A binder for this site on the DUF4034 domain-containing protein from Pseudomonadota has to solve two chemical problems at once. It must cover aromatic and methionine side chains presented by the target's helices, and it must accommodate the polar groups of neighboring loops, which give up contact with water when covered.

Target sequence: MSYSTVIKVWPGEKSEEDEELRNGWGSGPVIWNDMAMKYLGLPAHQYMMKIDSLWPLANRLDIPYHHRAVLAMTYDRMYVKREHYALAADCIRKYLTDFPADDRYVNHWPRIAEIFESSPECPAIGLWLTSVCENPFLGEWDEETEDYKQPDWSRYWSLFDDLDASESGAA

Starting design, an 84-residue minibinder: MTLQEFKQALKAALDKTKAEPHDVLQIKEYILDLTKMALDKGVIQSFIDMDKLNEYMDDVANYDITETQIRLLKFLIKEIEEHQ

Backbone model:
């Protein structure tokens, strides 16, 4: 059983788990499949076959900004600052216009957009995409305190501060 | 997801796990998510032994070794081919 978790982030300080979204494939894998089919020419549900080519798609300036932004939201160690919540939601909504959610599939991105649109008070939002993997917003387990250490926040990035802008690409 | 799309993805995954050293954790995440998507869409439940499927999936989830992944993939491919 897998789920995705929305993470409230205080960059440089702490993180807290927030909403769980059942069926983890409804977060990362639906985006990875869309992007792999469109930009890597892969058959359906085979994004893993060229996974190392998938992640760099966020840096291809000929790809529409909102496609690159939504793909980047699936990366580990990414967060969206509160000043960018509206922009994040807009990118997700435009993405879903280009890649409509199939009502026969779990797709969490409409709910993720709603979460951004609600303007939560935490200073940033990140995603723990799958419970199959460890939470990327925690450091190593500390036996002395019986709690998780803080992660190395210098390895984390603010999506909309760091994602290069480009003209809207038609291709 | 169709049953044919699922079968083709499983075959591609099996070839990847058998051909060269690979990232065991990436493959683990991928094949579990792929199979859970197939279950959510109802493409295999009518013919698959769910107790066996759950056992194979638990082994993949609990152990980070390629052999558990190969066993799950081969089981699913065989069950789909026998159904067709």
């Amino acid at each position: 059983m897998s789920y995705s978790t929305v993470i409230k982030v205080w960059p440089g300080e702490k993180s807290e788990e927030d909403e769980e979204l059942r069926n983890g494939w409804g977060s990362g894998p639906v985006i990875w499949n869309d992007m792999a089919m469109k930009y890597l020419g892969l058959p359906a549900h085979q994004y893993m076959m060229k996974i190392d080519s998938l992640w760099p798609l966020a840096n291809r300036l000929d790809i529409p900004y909102h496609h690159r932004a939504v793909l980047a939201m699936t990366y580990d160690r990414m967060y969206v600052k509160r000043e960018h919540y509206a922009l994040a939601a807009d990118c997700i909504r435009k993405y879903l216009t280009d890649f409509p959610a199939d009502d026969r599939y779990v797709n969490h991105w409409p709910r993720i957009a709603e979460i951004f649109e609600s303007s939560p008070e935490c200073p940033a939002i990140g995603l723990w995409l799958t419970s199959v993997c460890e939470n990327p917003f925690l450091g190593e387990w500390d036996e002395e305190t019986e709690d998780y250490k803080q992660p190395d926040w210098s390895r984390y990035w603010s999506l909309f501060d760091d994602l290069d802008a480009s003209e809207s690409g038609a291709a | 997801m169709t049953l044919q799309e699922f079968k083709q993805a499983l075959k591609a995954a099996l070839d990847k796990t058998k051909a060269e050293p690979h990232d065991v954790l990436q493959i683990k995440e991928y094949i579990l998510d792929l199979t859970k998507m197939a279950l959510d869409k109802g493409v295999i439940q009518s013919f698959i032994d769910m107790d066996k499927l759950n056992e194979y999936m638990d082994d993949v989830a609990n152990y980070d070794i390629t052999e558990t992944q190969i066993r799950l993939l081969k089981f699913l491919i065989k069950e789909i081919e026998e159904h067709q």

The binder meets the target mainly through its first two helices. All structures and binding outcomes here are predictions from a modeled interface, not measurements. Each trial edits the working design, the best variant up to that point, and is compared with it.

## Trial 1: Glu5Gln

Glu5, in the binder's first helix, rests against target Ala44, and Glu5Gln removes its charge while keeping its shape. Computed binding goes down sharply, and the variant has no reliable bound pose. The one contact of Glu5 does not explain so large an effect.

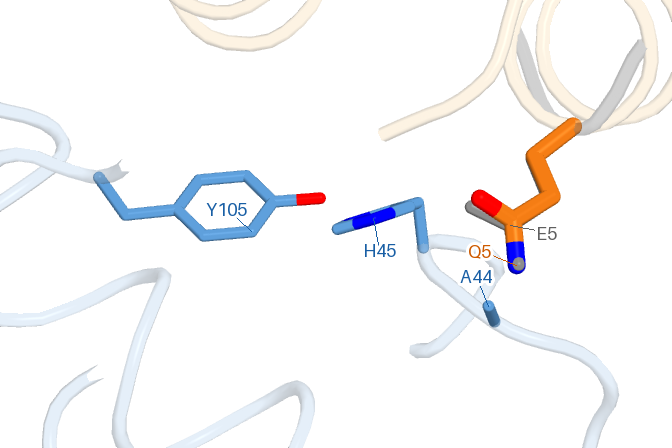
Glu5Gln overlaid on the working design's pose, with the old side chain gray, the new one orange, and target Ala44, His45 and Tyr105 blue. Here and below, any dashes link polar atoms that lie close in one sampled model; the text counts only contacts that most of the models share.

## Trial 2: Glu5Lys/Lys36Tyr/Asp40Tyr

Glu5Lys/Lys36Tyr/Asp40Tyr reverses the charge beside target Ala44 and puts rings at two second-helix positions that touch target Met1 and Trp25, respectively. The result is a large predicted loss. The binder cannot be placed with confidence, and no single edit can be blamed.

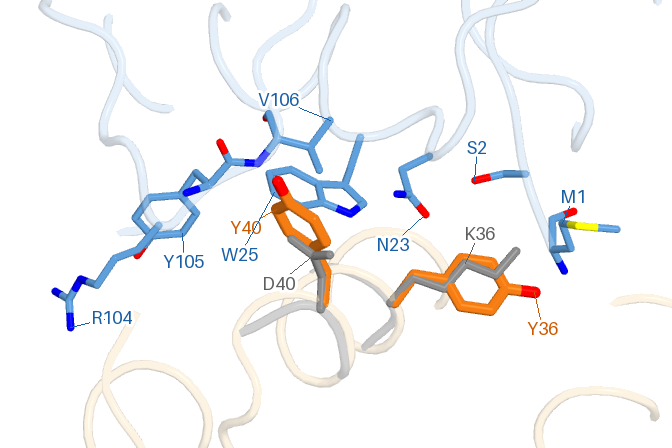
Lys36Tyr and Asp40Tyr overlaid on the working design's pose, near target Met1, Ser2, Trp25 and Tyr105.

## Trial 3: Ala12Trp

The methyl group of Ala12, in the first helix, meets target Met49. Ala12Trp, which substitutes the largest side chain, is computed to be strongly unfavorable. No dependable pose emerges, perhaps because the helix lies too close to the target to admit an indole ring.

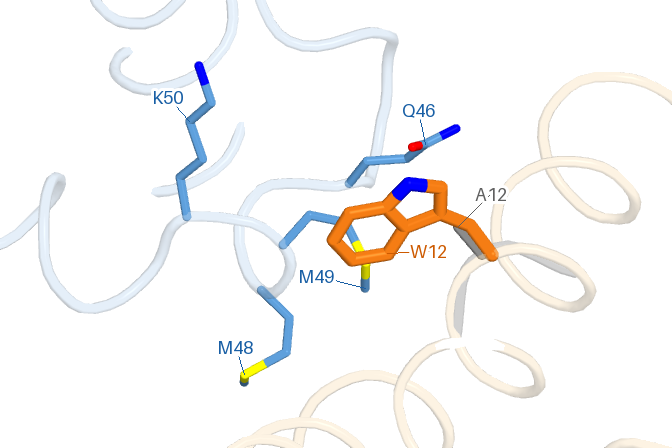
Ala12Trp superimposed on the working design's pose, beside target Gln46, Met48 and Met49.

## Trial 4: Tyr30Trp

Tyr30, in the second helix, lies against target Tyr47, Met48 and Met49 and hydrogen-bonds to the backbone of target His45. With Tyr30Trp, computed binding falls steeply and the pose becomes uncertain. Tryptophan is wider and has no hydroxyl, so it probably cannot reproduce this combination of packing and hydrogen bonding.

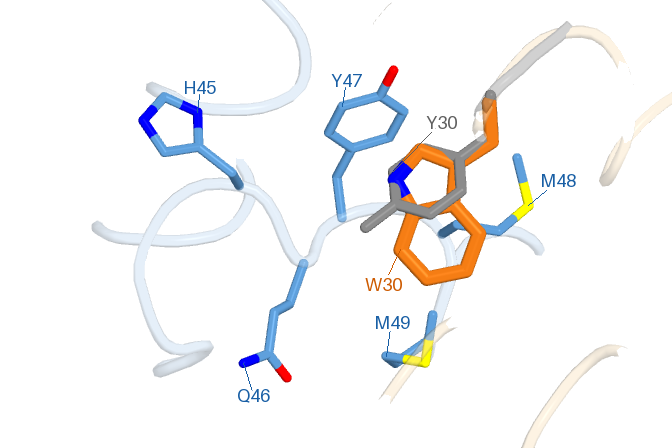
Tyr30Trp overlaid on the working design's pose, among target His45, Tyr47, Met48 and Met49.

## Trial 5: Ala12Leu

Ala12Leu puts a medium-sized aliphatic group in place of the methyl that touches target Met49. A large predicted loss follows, with no convincing pose. Leucine ordinarily pairs well with methionine, so this result and the tryptophan result together suggest a shortage of space.

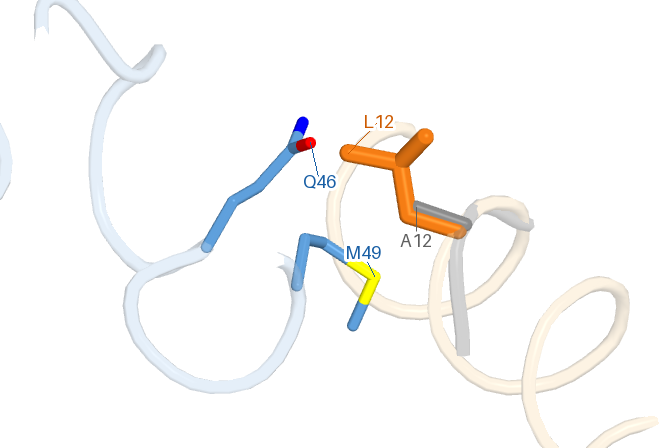
Ala12Leu superimposed on the working design's pose, next to target Gln46 and Met49.

## Trial 6: Met1Ser/Glu29Leu/Asp33Phe

Binder Met1, in the opening loop, touches target His45. In the second helix, Glu29 meets target Thr130, and Asp33 meets target Trp25 and Pro29. Met1Ser/Glu29Leu/Asp33Phe is computed to be highly unfavorable and leaves the pose unresolved. Phenylalanine may crowd the target's rings, but either of the other edits could be responsible.

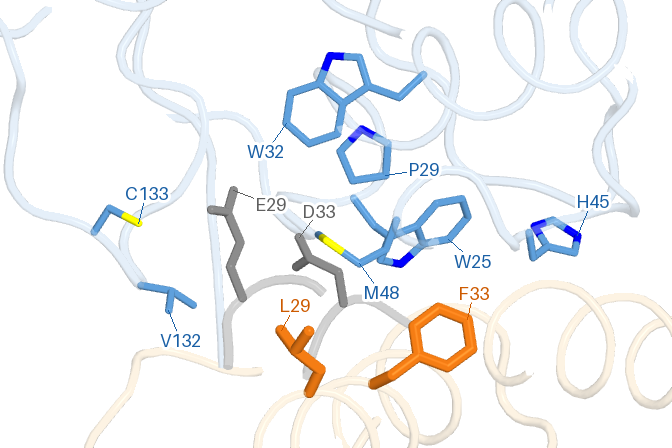
Glu29Leu and Asp33Phe overlaid on the working design's pose, near target Trp25, Pro29, Trp32 and Val132.

## Trial 7: Asp33Gln/Leu34Arg/Lys41Ile

Asp33Gln/Leu34Arg/Lys41Ile changes three second-helix residues: Asp33 by target Trp25 and Pro29, Leu34 by target His45, and Lys41 by target Tyr105. Computed binding drops a long way, and no pose can be trusted. Burying a charge in place of leucine could be costly, although that edit is not isolated.

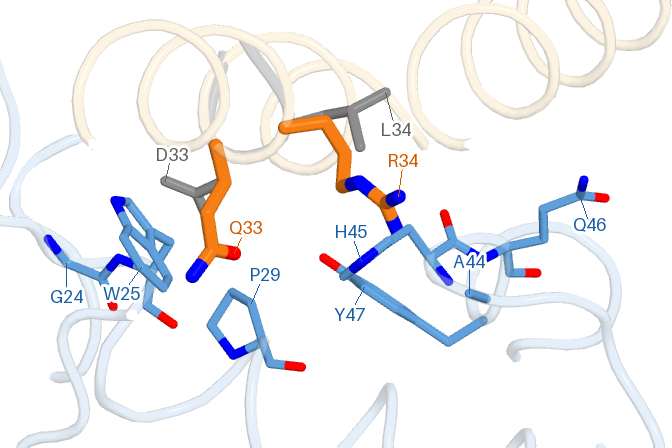
Asp33Gln and Leu34Arg superimposed on the working design's pose, with target Trp25, Pro29 and His45.

## Trial 8: Asp33Thr

Asp33Thr replaces the carboxylate beside target Trp25 and Pro29 with a neutral, branched side chain. The predicted loss is large, and the binder's placement is doubtful. Threonine branches next to the backbone, which may suit neither the helix nor its close approach to these rings.

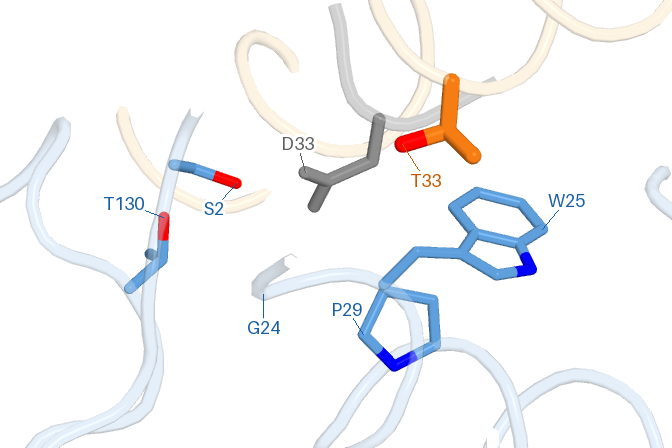
Asp33Thr with target Gly24, Trp25, Pro29 and Thr130.

## Trial 9: Asp40Trp

Asp40 lies against target Trp25, and Asp40Trp exchanges its small acidic group for an indole. Computed binding goes down heavily, without a credible pose. Added bulk or lost charge may matter. However, such different edits have now had the same effect that the starting interface may simply be marginal, which weakens each individual explanation.

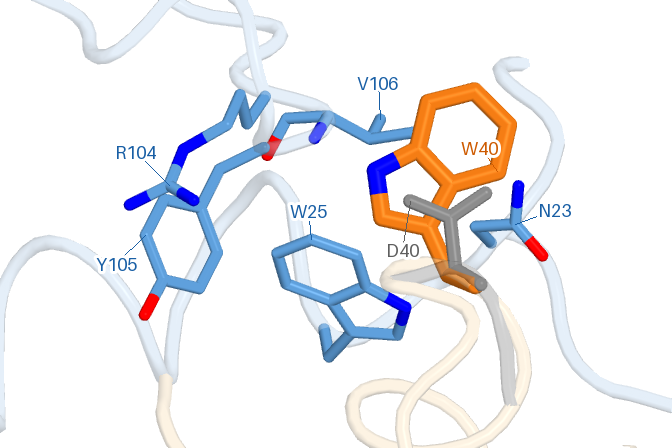
Asp40Trp overlaid on the working design's pose, near target Asn23, Trp25 and Tyr105.

## Trial 10: Lys36Glu

Lys36, in the second helix, touches target Met1, and Lys36Glu reverses its charge. Computed binding goes up greatly, and this variant becomes the working design.

Glu36 hydrogen-bonds to both the backbone and the side chain of target Ser2, while binder Glu29 gains a contact with target Cys133. A carboxylate can accept hydrogen bonds from a backbone amide and a hydroxyl, whereas the lysine side chain can only donate them. This better match probably anchors the helix to the start of the target chain.

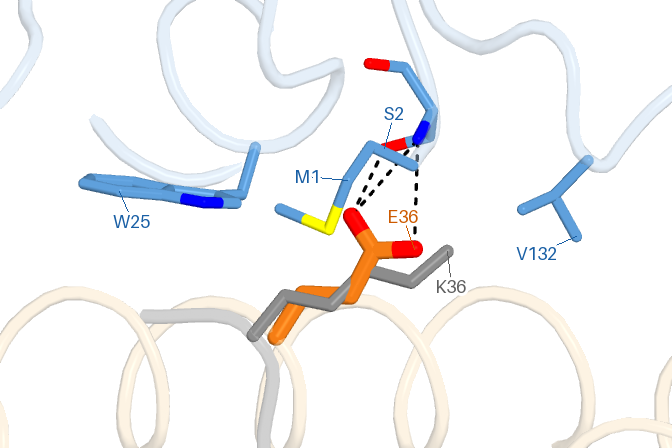
Lys36Glu with target Met1, Ser2, Trp25 and Val132.

## Trial 11: Met1His

In the working design, binder Met1 touches target His45, and its backbone hydrogen-bonds to target Tyr105. Met1His brings a large predicted loss and no reliable pose. A flexible, nonpolar methionine may settle against His45 in a way that a rigid, polar ring cannot.

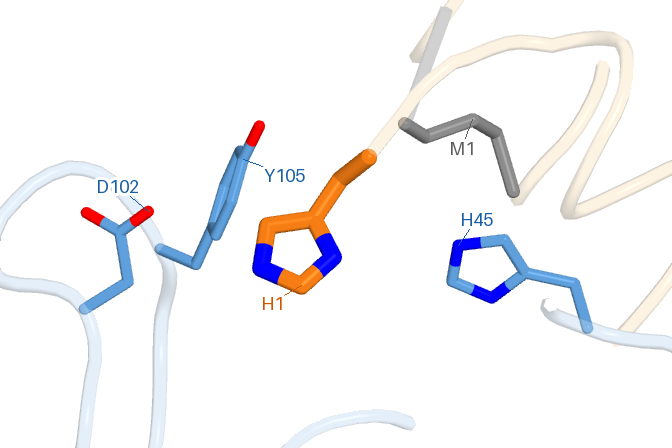
Binder Met1His superimposed on the working design's pose, beside target His45, Asp102 and Tyr105.

## Trial 12: Glu5Asp/Gln26Asp/Tyr30Phe

Glu5Asp/Gln26Asp/Tyr30Phe shortens the residue touching target Ala44, puts a short acid at the second-helix position touching target Met48, and removes the tyrosine hydroxyl near the backbone of target His45. The combination is computed to be strongly unfavorable.

Neither aspartate keeps a steady contact. Phe30 lies against target His45, Tyr47 and Met48 without the hydrogen bond, and both it and binder Lys16 lose target Met49. Shorter reach and the missing hydroxyl are both plausible causes, and this trial cannot separate them.

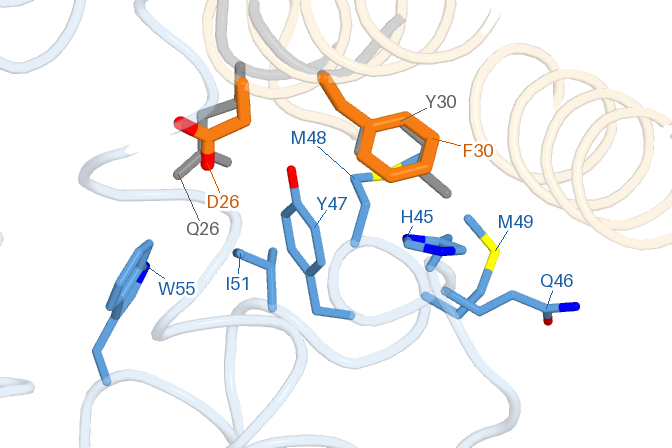
Gln26Asp and Tyr30Phe with target His45, Tyr47, Met48, Met49 and Ile51.

## Trial 13: Lys16Glu

Lys16, in the first helix, lies across target Met48 and Met49. Lys16Glu leaves computed binding about the same and is not kept. Glu16 retains only Met48, while binder Gln26 shifts from target Met48 to Ile51, and binder Ile27 and Glu5 pick up target Met48 and His45, respectively. These changes may offset one another, and the sign of the charge seems to matter little.

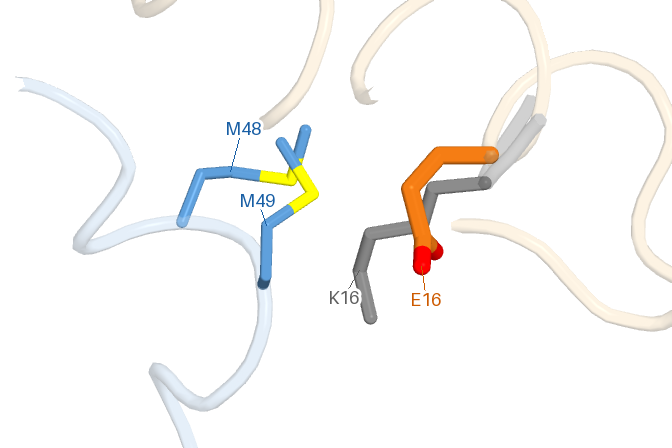
Lys16Glu beside target Met48 and Met49.

## Trial 14: Glu5Gln

Glu5Gln again neutralizes the residue touching target Ala44, this time in a design carrying Glu36. Computed binding is essentially unchanged, so Glu5 stays. Gln5 contacts target His45 instead of Ala44. The contrast with trial 1 suggests that an interface better anchored elsewhere can absorb a change that unsettles a marginal one.

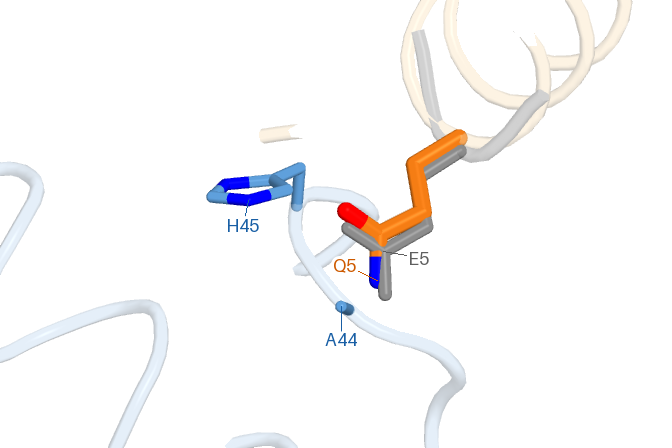
Glu5Gln beside target Ala44 and His45.

## Trial 15: Met37Leu

Met37, in the second helix, spans target Trp25 and His45. Met37Leu is computed to be roughly neutral and is not carried forward. The shorter leucine keeps Trp25 but loses His45, which suggests that nonpolar contact with the tryptophan is the more important job here.

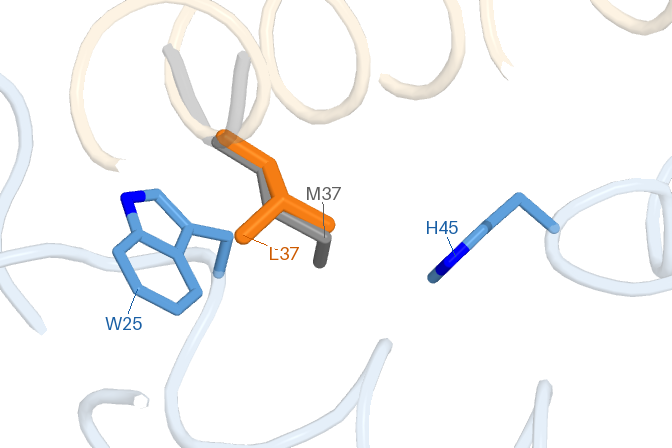
Met37Leu with target Trp25 and His45.

## Trial 16: Lys41Gln

Lys41, late in the second helix, touches target Tyr105, and Lys41Gln swaps its charged amine for a neutral amide. The result is a predicted gain, and the edit joins the working design.

Gln41 contacts both Trp25 and Tyr105 of the target, although the backbone hydrogen bond from binder Met1 to Tyr105 disappears. An amide is generally easier to withdraw from water than a charged group, which may help it settle against the two rings.

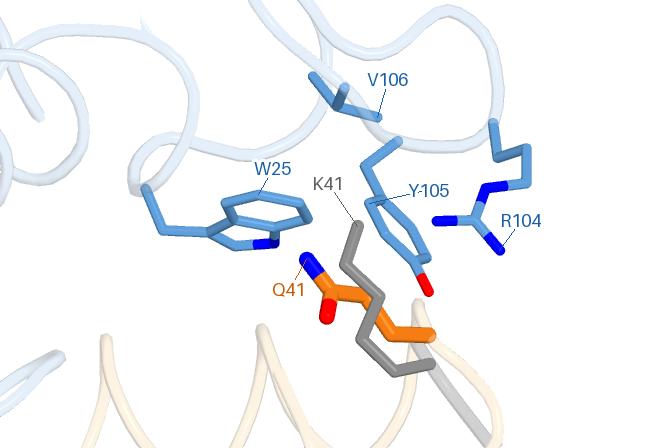
Lys41Gln with target Trp25, Arg104, Tyr105 and Val106.

## Trial 17: Tyr30Arg

Tyr30Arg puts a flexible cation in place of the ring that contacts target Tyr47, Met48 and Met49 and bonds to the His45 backbone. Computed binding goes down sharply.

Arg30 reaches target Trp32, Tyr47, Met48 and Ile51 but lacks the hydrogen bond. Binder Lys16 and Gln26 lose target Met48, and Glu29 loses target Thr130. Binder Met1 regains its bond to target Tyr105 and Ala12 meets target Gln46, apparently without compensating. The likely cost is a charge in nonpolar surroundings, together with the loss of the tyrosine's fit.

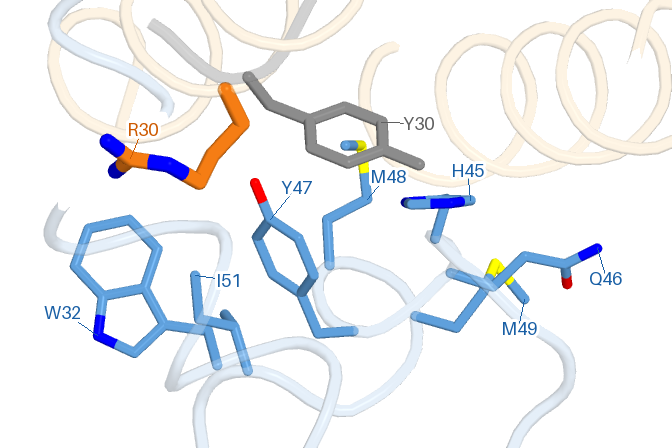
Tyr30Arg among target Trp32, His45, Tyr47, Met48 and Ile51.

## Trial 18: Asp23Met/Asp33Ala/Asp40Glu

Asp23, in a binder loop, has no lasting target contact. Asp33 touches target Trp25 and Pro29, and Asp40 also touches Trp25. Asp23Met/Asp33Ala/Asp40Glu is computed to be favorable, and all three edits are kept.

Glu40 forms a salt bridge with target Arg22 and contacts target Met1, Asn23 and Trp25. Met23 only grazes target Met48 and Ile51, Ala33 lightly brushes Trp25 and Pro29, and binder Glu29 gains target Trp32. The extra methylene of glutamate probably brings its charge within reach of the arginine, while alanine may favor the helix and avoid burying a carboxylate. No single edit can be given the credit.

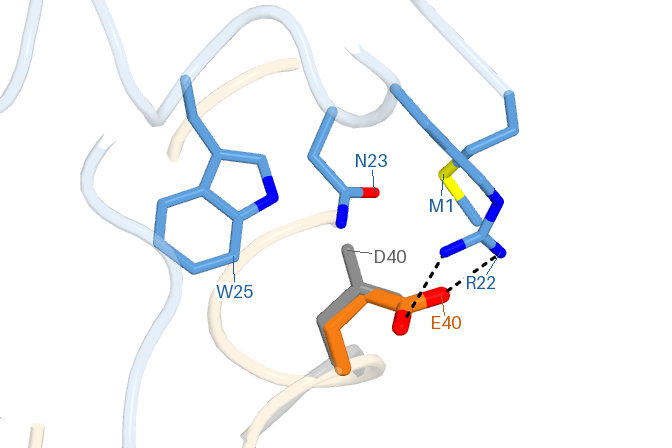
Asp40Glu with target Met1, Arg22, Asn23 and Trp25.

## The resulting interface

The best design overall carries Asp23Met/Asp33Ala/Lys36Glu/Asp40Glu/Lys41Gln. Its computed binding is far above that of the start, and its interface is predicted with confidence.

Final sequence: MTLQEFKQALKAALDKTKAEPHMVLQIKEYILALTEMALEQGVIQSFIDMDKLNEYMDDVANYDITETQIRLLKFLIKEIEEHQ

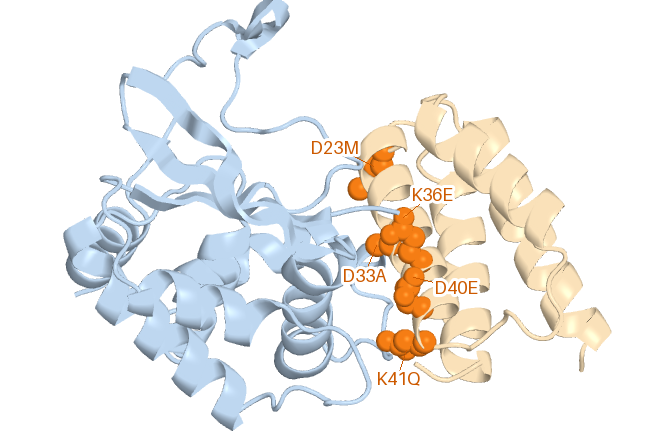
The whole final complex, with the target pale blue, the binder pale orange, and side chains that differ from the start as orange spheres.

The predictions favor a binder whose second helix combines nonpolar packing with well-placed polar groups. Position 30 is best as tyrosine, covering target Tyr47, Met48 and Met49 while bonding to the His45 backbone. Glutamate at 36, paired with target Ser2, gives the largest predicted gain from a single edit, and neutral glutamine at 41 suits target Trp25 and Tyr105. Glutamate at 40, reaching target Arg22, is supported only in combination with alanine at 33 and methionine at 23.

Elsewhere on the binder, the predictions favor methionine at 1, a small residue at 12, and methionine or leucine at 37, while position 16 tolerates either charge. They argue against replacing Tyr30 with tryptophan or arginine and against enlarging Ala12. Threonine at 33 and tryptophan at 40 are also disfavored, with the caution that a predicted loss in a fragile design need not recur in a better-anchored one.